Interviewer: The target is a TIGR02444 family protein from Photobacterium: MPNPAPDTLTDQTQAFWEFALTHYARPGVEQACLCLQDSYQGNVNLALLLHWLDTQAQALPADALPALLAALTDTDALLSHFRQLRRELKPGLAPTAYRKLLDFELALEKRQHRDLLAALARSCPAPHPAANQLNPQPPNLANYARKLGLPDTLLNQLRGAAPEGR

The starting design is a 64-residue minibinder: EDEDDEEEEALDDSEGALFRYRRIYPRRLARGDPEALALASGDASSDEFLSSQLRSILEAIRSQ

Folding the sequences together gives this model.
Amino acid sequence: MPNPAPDTLTDQTQAFWEFALTHYARPGVEQACLCLQDSYQGNVNLALLLHWLDTQAQALPADALPALLAALTDTDALLSHFRQLRRELKPGLAPTAYRKLLDFELALEKRQHRDLLAALARSCPAPHPAANQLNPQPPNLANYARKLGLPDTLLNQLRGAAPEGR
Amino acid sequence: EDEDDEEEEALDDSEGALFRYRRIYPRRLARGDPEALALASGDASSDEFLSSQLRSILEAIRSQ
């Protein structure tokens, strides 16, 4: 869906969340996302969004990536601090209470999806991908990968490509 | 030790909770767990939902 109204932001957040979960289940994608984060300082939710836009043939304008990166700031900080707190509290919590901390952290991840989509809507107001499509194969994830210096093999794994040989 | 926390602990080190959600929440969803169903909804990103989750955490801590 092109740049929707604010009420549609909730629907787009749900669609992105469902895409991300389905994609994460493909062989190699989980490991690629962890490598992106741990070795290349990339943000997993941003990479998933860019891949999702690529599957929809939607190219980003030049100033969208900085806006998307800025949109990560608040939830990255909250997630980092909350993870530390959760680990410190774990020994004193019953398992059911600890699970609620994990559930809250998941809700913060979904909030990061919402924040990214809101920033996308502000940065890319074009109503339809065809009106905005200067390249029929939009390279959004590849451009992010190039910025981070990812090898092509990792980029292909993030896309969920069939595993290559050894 | 009596809990199925092994997968949840592995996810503590991941960037997001997507790995946890993919592996753990399908079982909770299949059982009809109301909290897992709520997390699966688009409303789970709202301020109201986050506030309700914090209140639920406080209640669980107070009752243990």
């Amino acid at each position: 869906m092109p740049n929707p109204a604010p009420d549609t932001l909730t629907d787009q957040t749900q669609a992105f969340w469902e895409f991300a979960l389905t994609h994460y289940a493909r062989p190699g994608v989980e490991q690629a996302c962890l490598c992106l984060q741990d070795s290349y300082q990339g943000n997993v939710n941003l990479a998933l969004l860019l891949h999702w836009l690529d599957t929809q043939a939607q190219a980003l304008p030049a100033d969208a990536l900085p806006a998307l990166l800025a949109a990560l700031t608040d939830t990255d900080a909250l997630l980092s601090h909350f993870r530390q707190l959760r680990r410190e509290l774990k020994p004193g919590l019953a398992p059911t209470a600890y699970r609620k901390l994990l559930d809250f952290e998941l809700a913060l991840e979904k909030r990061q999806h919402r924040d990214l989509l809101a920033a996308l809507a502000r940065s890319c107001p074009a109503p339809h991908p065809a009106a905005n499509q200067l390249n029929p194969q939009p390279p959004n994830l590849a451009n992010y990968a190039r910025k981070l210096g990812l090898p092509d093999t990792l980029l292909n794994q993030l896309r969920g490509a069939a595993p290559e040989g050894r | 030790e009596d809990e199925d926390d092994e997968e949840e602990e592995a996810l503590d080190d991941s960037e997001g909770a997507l790995f946890r959600y993919r592996r753990i929440y399908p079982r909770r969803l299949a059982r009809g767990d109301p909290e897992a169903l709520a997390l699966a909804s688009g409303d789970a990103s709202s301020d109201e939902f986050l506030s309700s989750q914090l209140r639920s955490i406080l209640e669980a801590i107070r009752s243990q």

Where do they meet?

Designer: Mainly along the target's helical stretch from P95 to R114, which binder helices 2, 3 and 4 cover. Binder helix 2 also reaches target L21, Y24 and E30, while helix 1 lies near target K90 and R99. All structures and binding outcomes here are computed, and none comes from an assay.

Interviewer: Is this binder improved by A44D?

Designer: It appears not; predicted binding worsens. The loop alanine only grazes target A107 and K110. Aspartate forms a salt bridge with K110, but binder A40 loses its backbone hydrogen bond to that lysine, and binder D12 its salt bridge with target R86. Those losses may outweigh the gain.

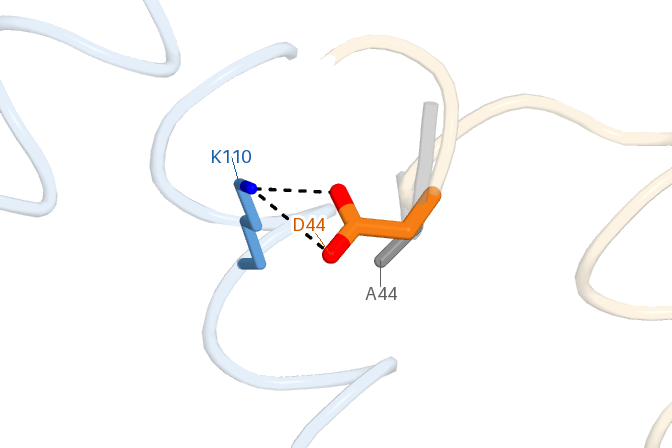
A44D beside target K110, with the old side chain gray, the new one orange and the target blue. Dashes in these pictures mark polar contacts in a single prediction; the discussion ignores those that don't recur across predictions.

Interviewer: Does binding rise after Y25R?

Designer: No, it is predicted to fall. This helix 2 tyrosine hydrogen-bonds to target D103 and rests against D103 and L106. Arginine finds no lasting contact, and the binder shifts, suggesting that the ring helps seat the helix.

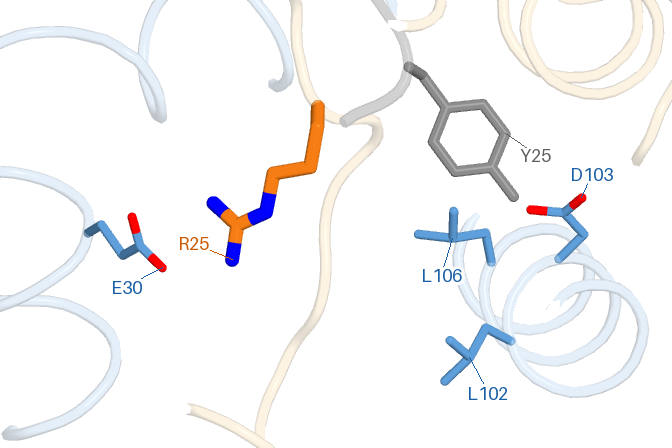
Y25R with target E30, L102, D103 and L106.

Interviewer: Would S14Y outcompete the starting design?

Designer: Yes, the predictions suggest so, and it becomes the current lead. Both residues only brush the target from their loop, near L34, so local contacts don't explain the gain. Elsewhere, binder E9 now meets target Y98.

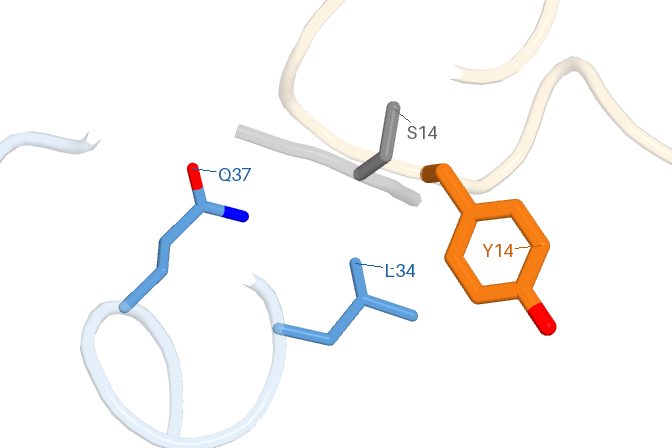
S14Y with target L34 and Q37.

Interviewer: Should P26R be considered a gain-of-binding substitution?

Designer: Yes, it gains predicted binding, making S14Y/P26R the current lead. Proline has no stable target contact, whereas arginine lies against target L21 and A25. Binder L18 also picks up target E105, L106 and E109. The added packing may help, as may removing a proline from helix 2.

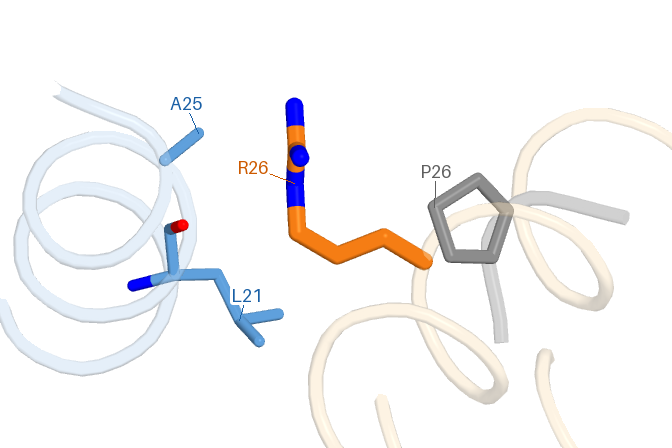
P26R with target L21 and A25.

Interviewer: If E9L were made, would binding suffer?

Designer: No, it is expected to hold steady, and the lead keeps E9. In this lead, the helix 1 glutamate has no consistent partner. Leucine reaches target R99, apparently to little benefit.

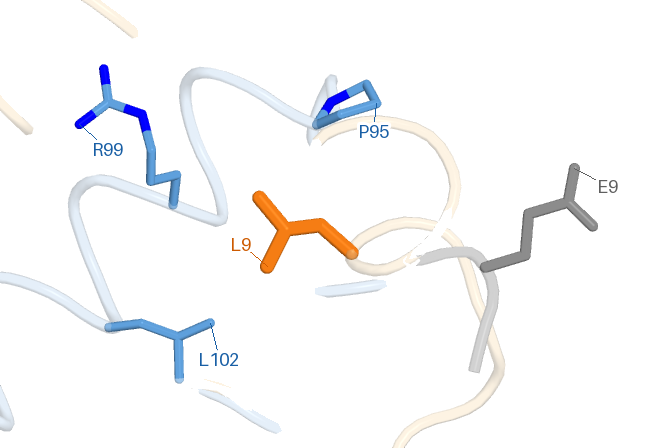
E9L with target P95, R99 and L102, the old binder overlaid on the new pose.

Interviewer: Does L39G improve the binder?

Designer: It appears not; modelled binding worsens sharply. From helix 3, leucine covers target L106 and A107. Glycine keeps the backbone hydrogen bond to target K110 but gives up that hydrophobic packing, and it may also loosen the helix.

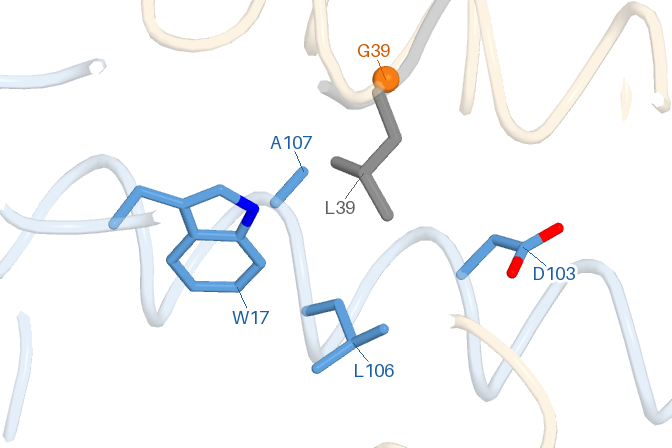
L39G with target W17, D103, L106 and A107.

Interviewer: Does binding go up with S45D?

Designer: No, it stays flat in the prediction, so serine remains. Both loop residues touch target R114 and make a backbone hydrogen bond to R111. Aspartate adds a salt bridge with R114 and contact with target K110, perhaps offset by the cost of shedding water from charged groups.

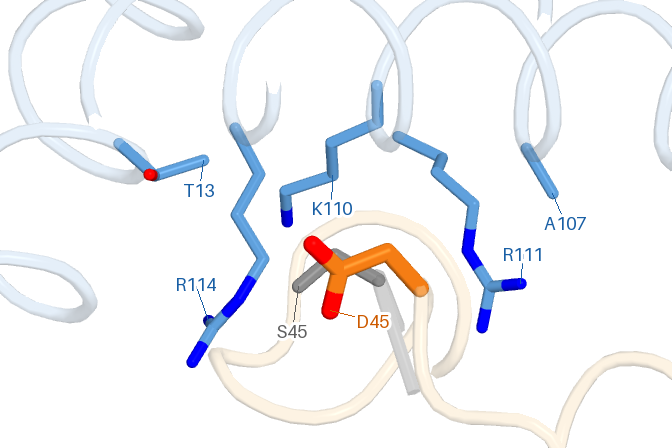
S45D with target T13, A107, K110, R111 and R114.

Interviewer: Would the E8A candidate outcompete the current lead?

Designer: Yes, it is predicted to, and E8A is carried forward. The glutamate has no steady partner in the preceding lead, and alanine only skims target Y98, R99 and L102. However, binder D5 gains contact with target P95 and a hydrogen bond to T96. A small, helix-friendly residue may let helix 1 settle better.

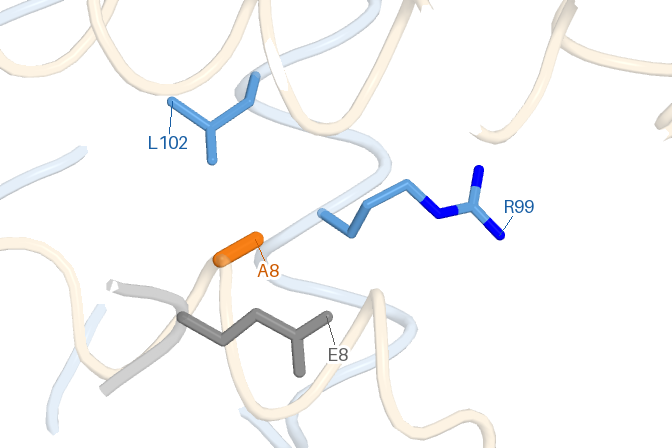
E8A with target R99 and L102, the old binder overlaid on the new pose.

Interviewer: Does L11W count as a gain-of-binding variant?

Designer: No, it loses predicted binding. Either loop residue makes just a backbone hydrogen bond to target K90, so the large ring adds no contact. Meanwhile binder E6, R26 and L39 lose interactions with target P95, L21 and D103, respectively, which may account for the decline.

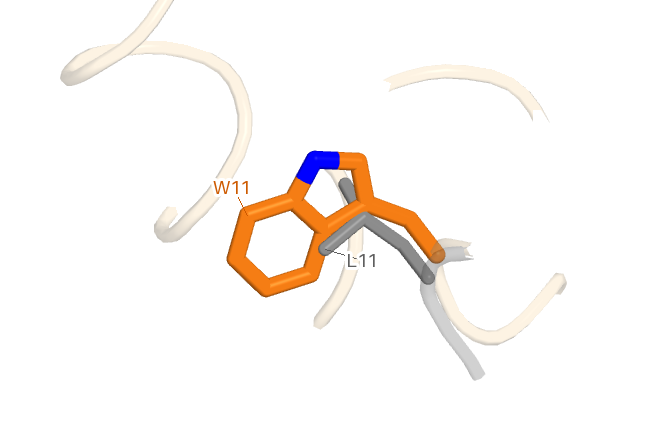
L11W, with no target residue near enough to draw.

Interviewer: Would binding suffer with R22L?

Designer: Yes, predicted binding suffers badly. In the lead, this helix 2 arginine lies against target L21, Y24 and L106 and forms a salt bridge with E109. The leucine candidate cannot be placed reliably on the target, so the site probably needs arginine's reach, its charge or both.

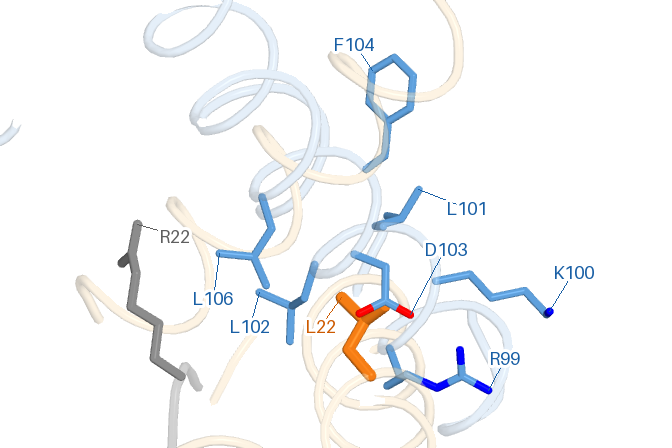
R22L overlaid on the earlier pose, with target R99 through F104 and L106.

Interviewer: Is the binder improved by F49L?

Designer: It appears not; computed binding is far worse. The helix 4 phenylalanine sits against target A107, and with leucine no dependable complex emerges. That contact hardly explains so large an effect, though the ring may also support the binder's own fold.

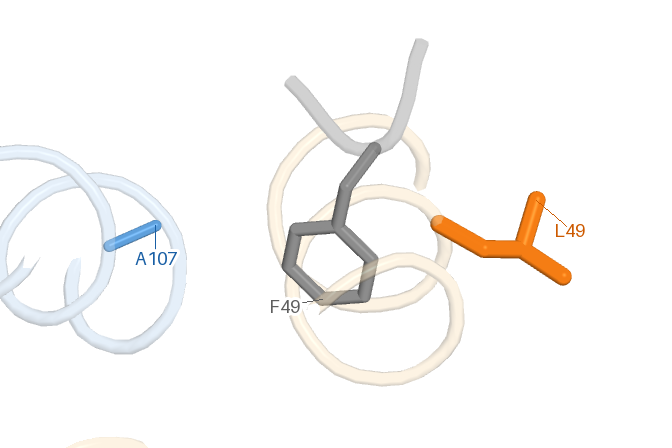
F49L overlaid on the earlier pose, with target A107.

Interviewer: Does binding rise after A40D?

Designer: No, predicted binding stays level, and alanine is retained. At the end of helix 3, it lightly touches target Q14, W17 and K110. Aspartate gains a hydrogen bond to W17 and a backbone one to Q14, but repulsion from nearby target E18 may cancel the benefit.

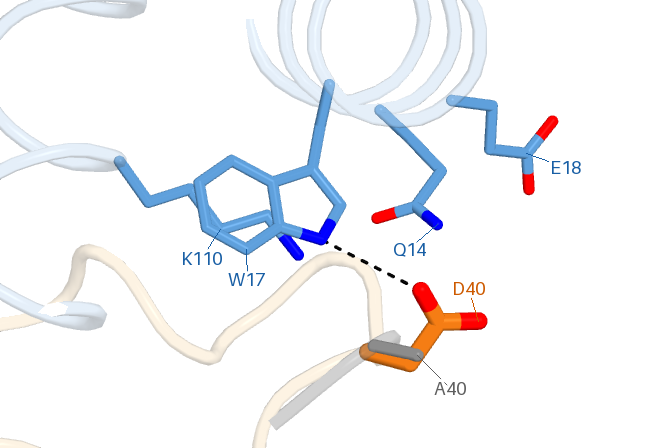
A40D with target Q14, W17, E18 and K110.

Interviewer: Would R26L outcompete the current lead?

Designer: Plausibly not; they look evenly matched in the prediction, so arginine stays. Leucine still leans on target L21 but loses the hydrogen bond to its backbone and the contact with target A25. The earlier gain here may therefore reflect covering L21 or replacing proline more than adding charge.

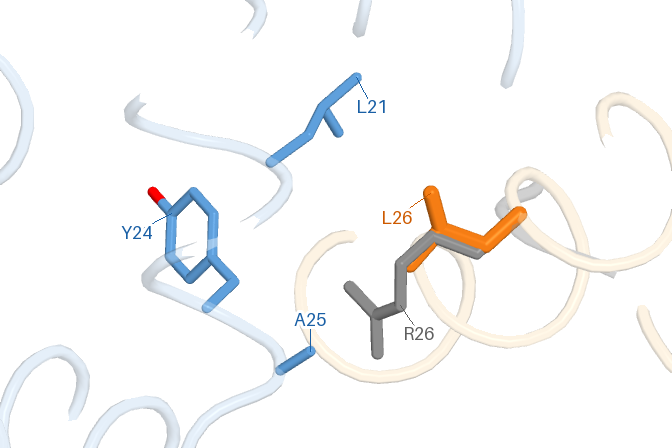
R26L with target L21, Y24 and A25.

Interviewer: Should S41F be considered a gain-of-binding variant?

Designer: No, it shows a large predicted loss. The loop serine makes a backbone hydrogen bond to target K110, while the phenylalanine candidate has no convincing bound arrangement. A bulky ring may not fit this turn.

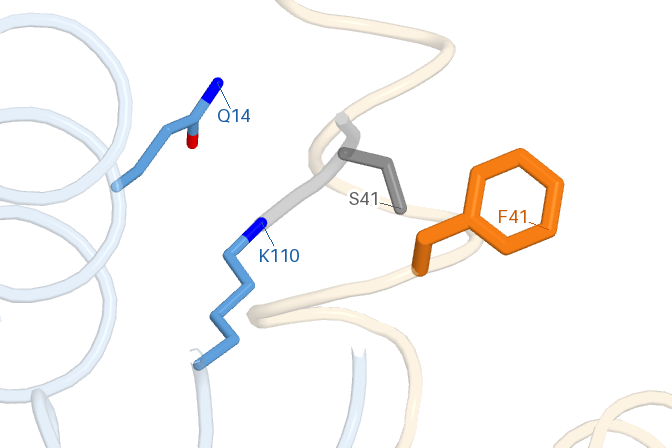
S41F overlaid on the earlier pose, with target Q14 and K110.

Interviewer: If E9L were made now, with E8A present, would binding suffer?

Designer: No, predicted binding actually improves, and E9L joins the lead. The glutamate now touches target P95 and Y98 and makes a backbone hydrogen bond to K90. Leucine keeps all of these and also nestles against K90. E8A seems to have moved position 9 onto a surface that suits a hydrophobic side chain.

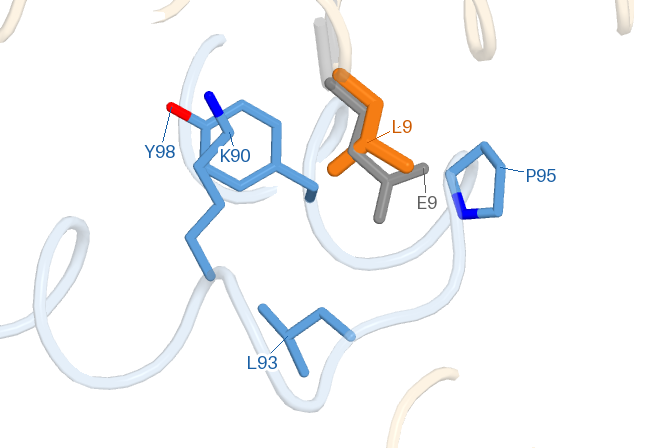
E9L with target K90, L93, P95 and Y98.

Interviewer: Is this binder improved by S45F?

Designer: It appears not; predicted binding is about the same, and serine stays. Phenylalanine keeps the loop's contacts with target K110, R111 and R114 and extends to T10 and T13. Binder A40 loses its backbone hydrogen bond to K110, possibly offsetting the wider coverage.

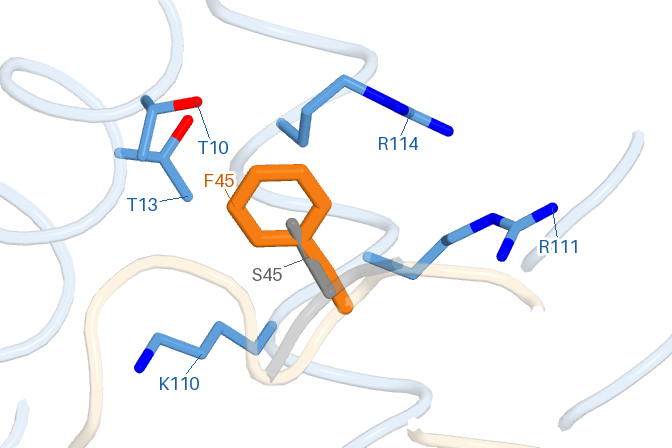
S45F with target T10, T13, K110, R111 and R114.

Interviewer: Which candidate is best overall?

Designer: E8A/E9L/S14Y/P26R, which has a confidently modelled interface and is predicted to bind far better than the start: EDEDDEEALALDDYEGALFRYRRIYRRRLARGDPEALALASGDASSDEFLSSQLRSILEAIRSQ

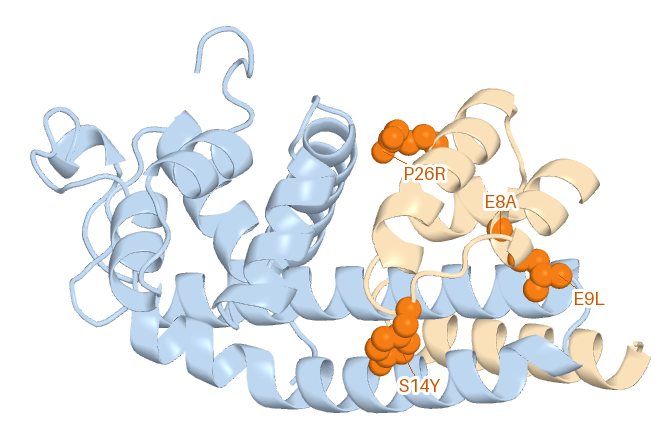
The final complex, with the target pale blue, the binder pale orange and side chains that differ from the start as orange spheres.

Interviewer: What does this target want from a binder?

Designer: The predictions favor covering target L106 and A107 with substantial side chains: leucine at binder position 39, aromatic rings at 25 and 49, and arginine at 22. Binder L50, L54 and I57 add hydrophobic cover over target F104, though no candidate tests them. The predictions also favor alanine at binder position 8 paired with leucine at 9, tyrosine at 14, and arginine or leucine at 26 to reach target L21.

They argue against stripping the side chain from binder position 39, putting leucine at 22 or 49 or arginine at 25, crowding loop positions 11 and 41 with large rings, and placing aspartate at 44. At 40 and 45, the extra contacts tried bring no predicted gain.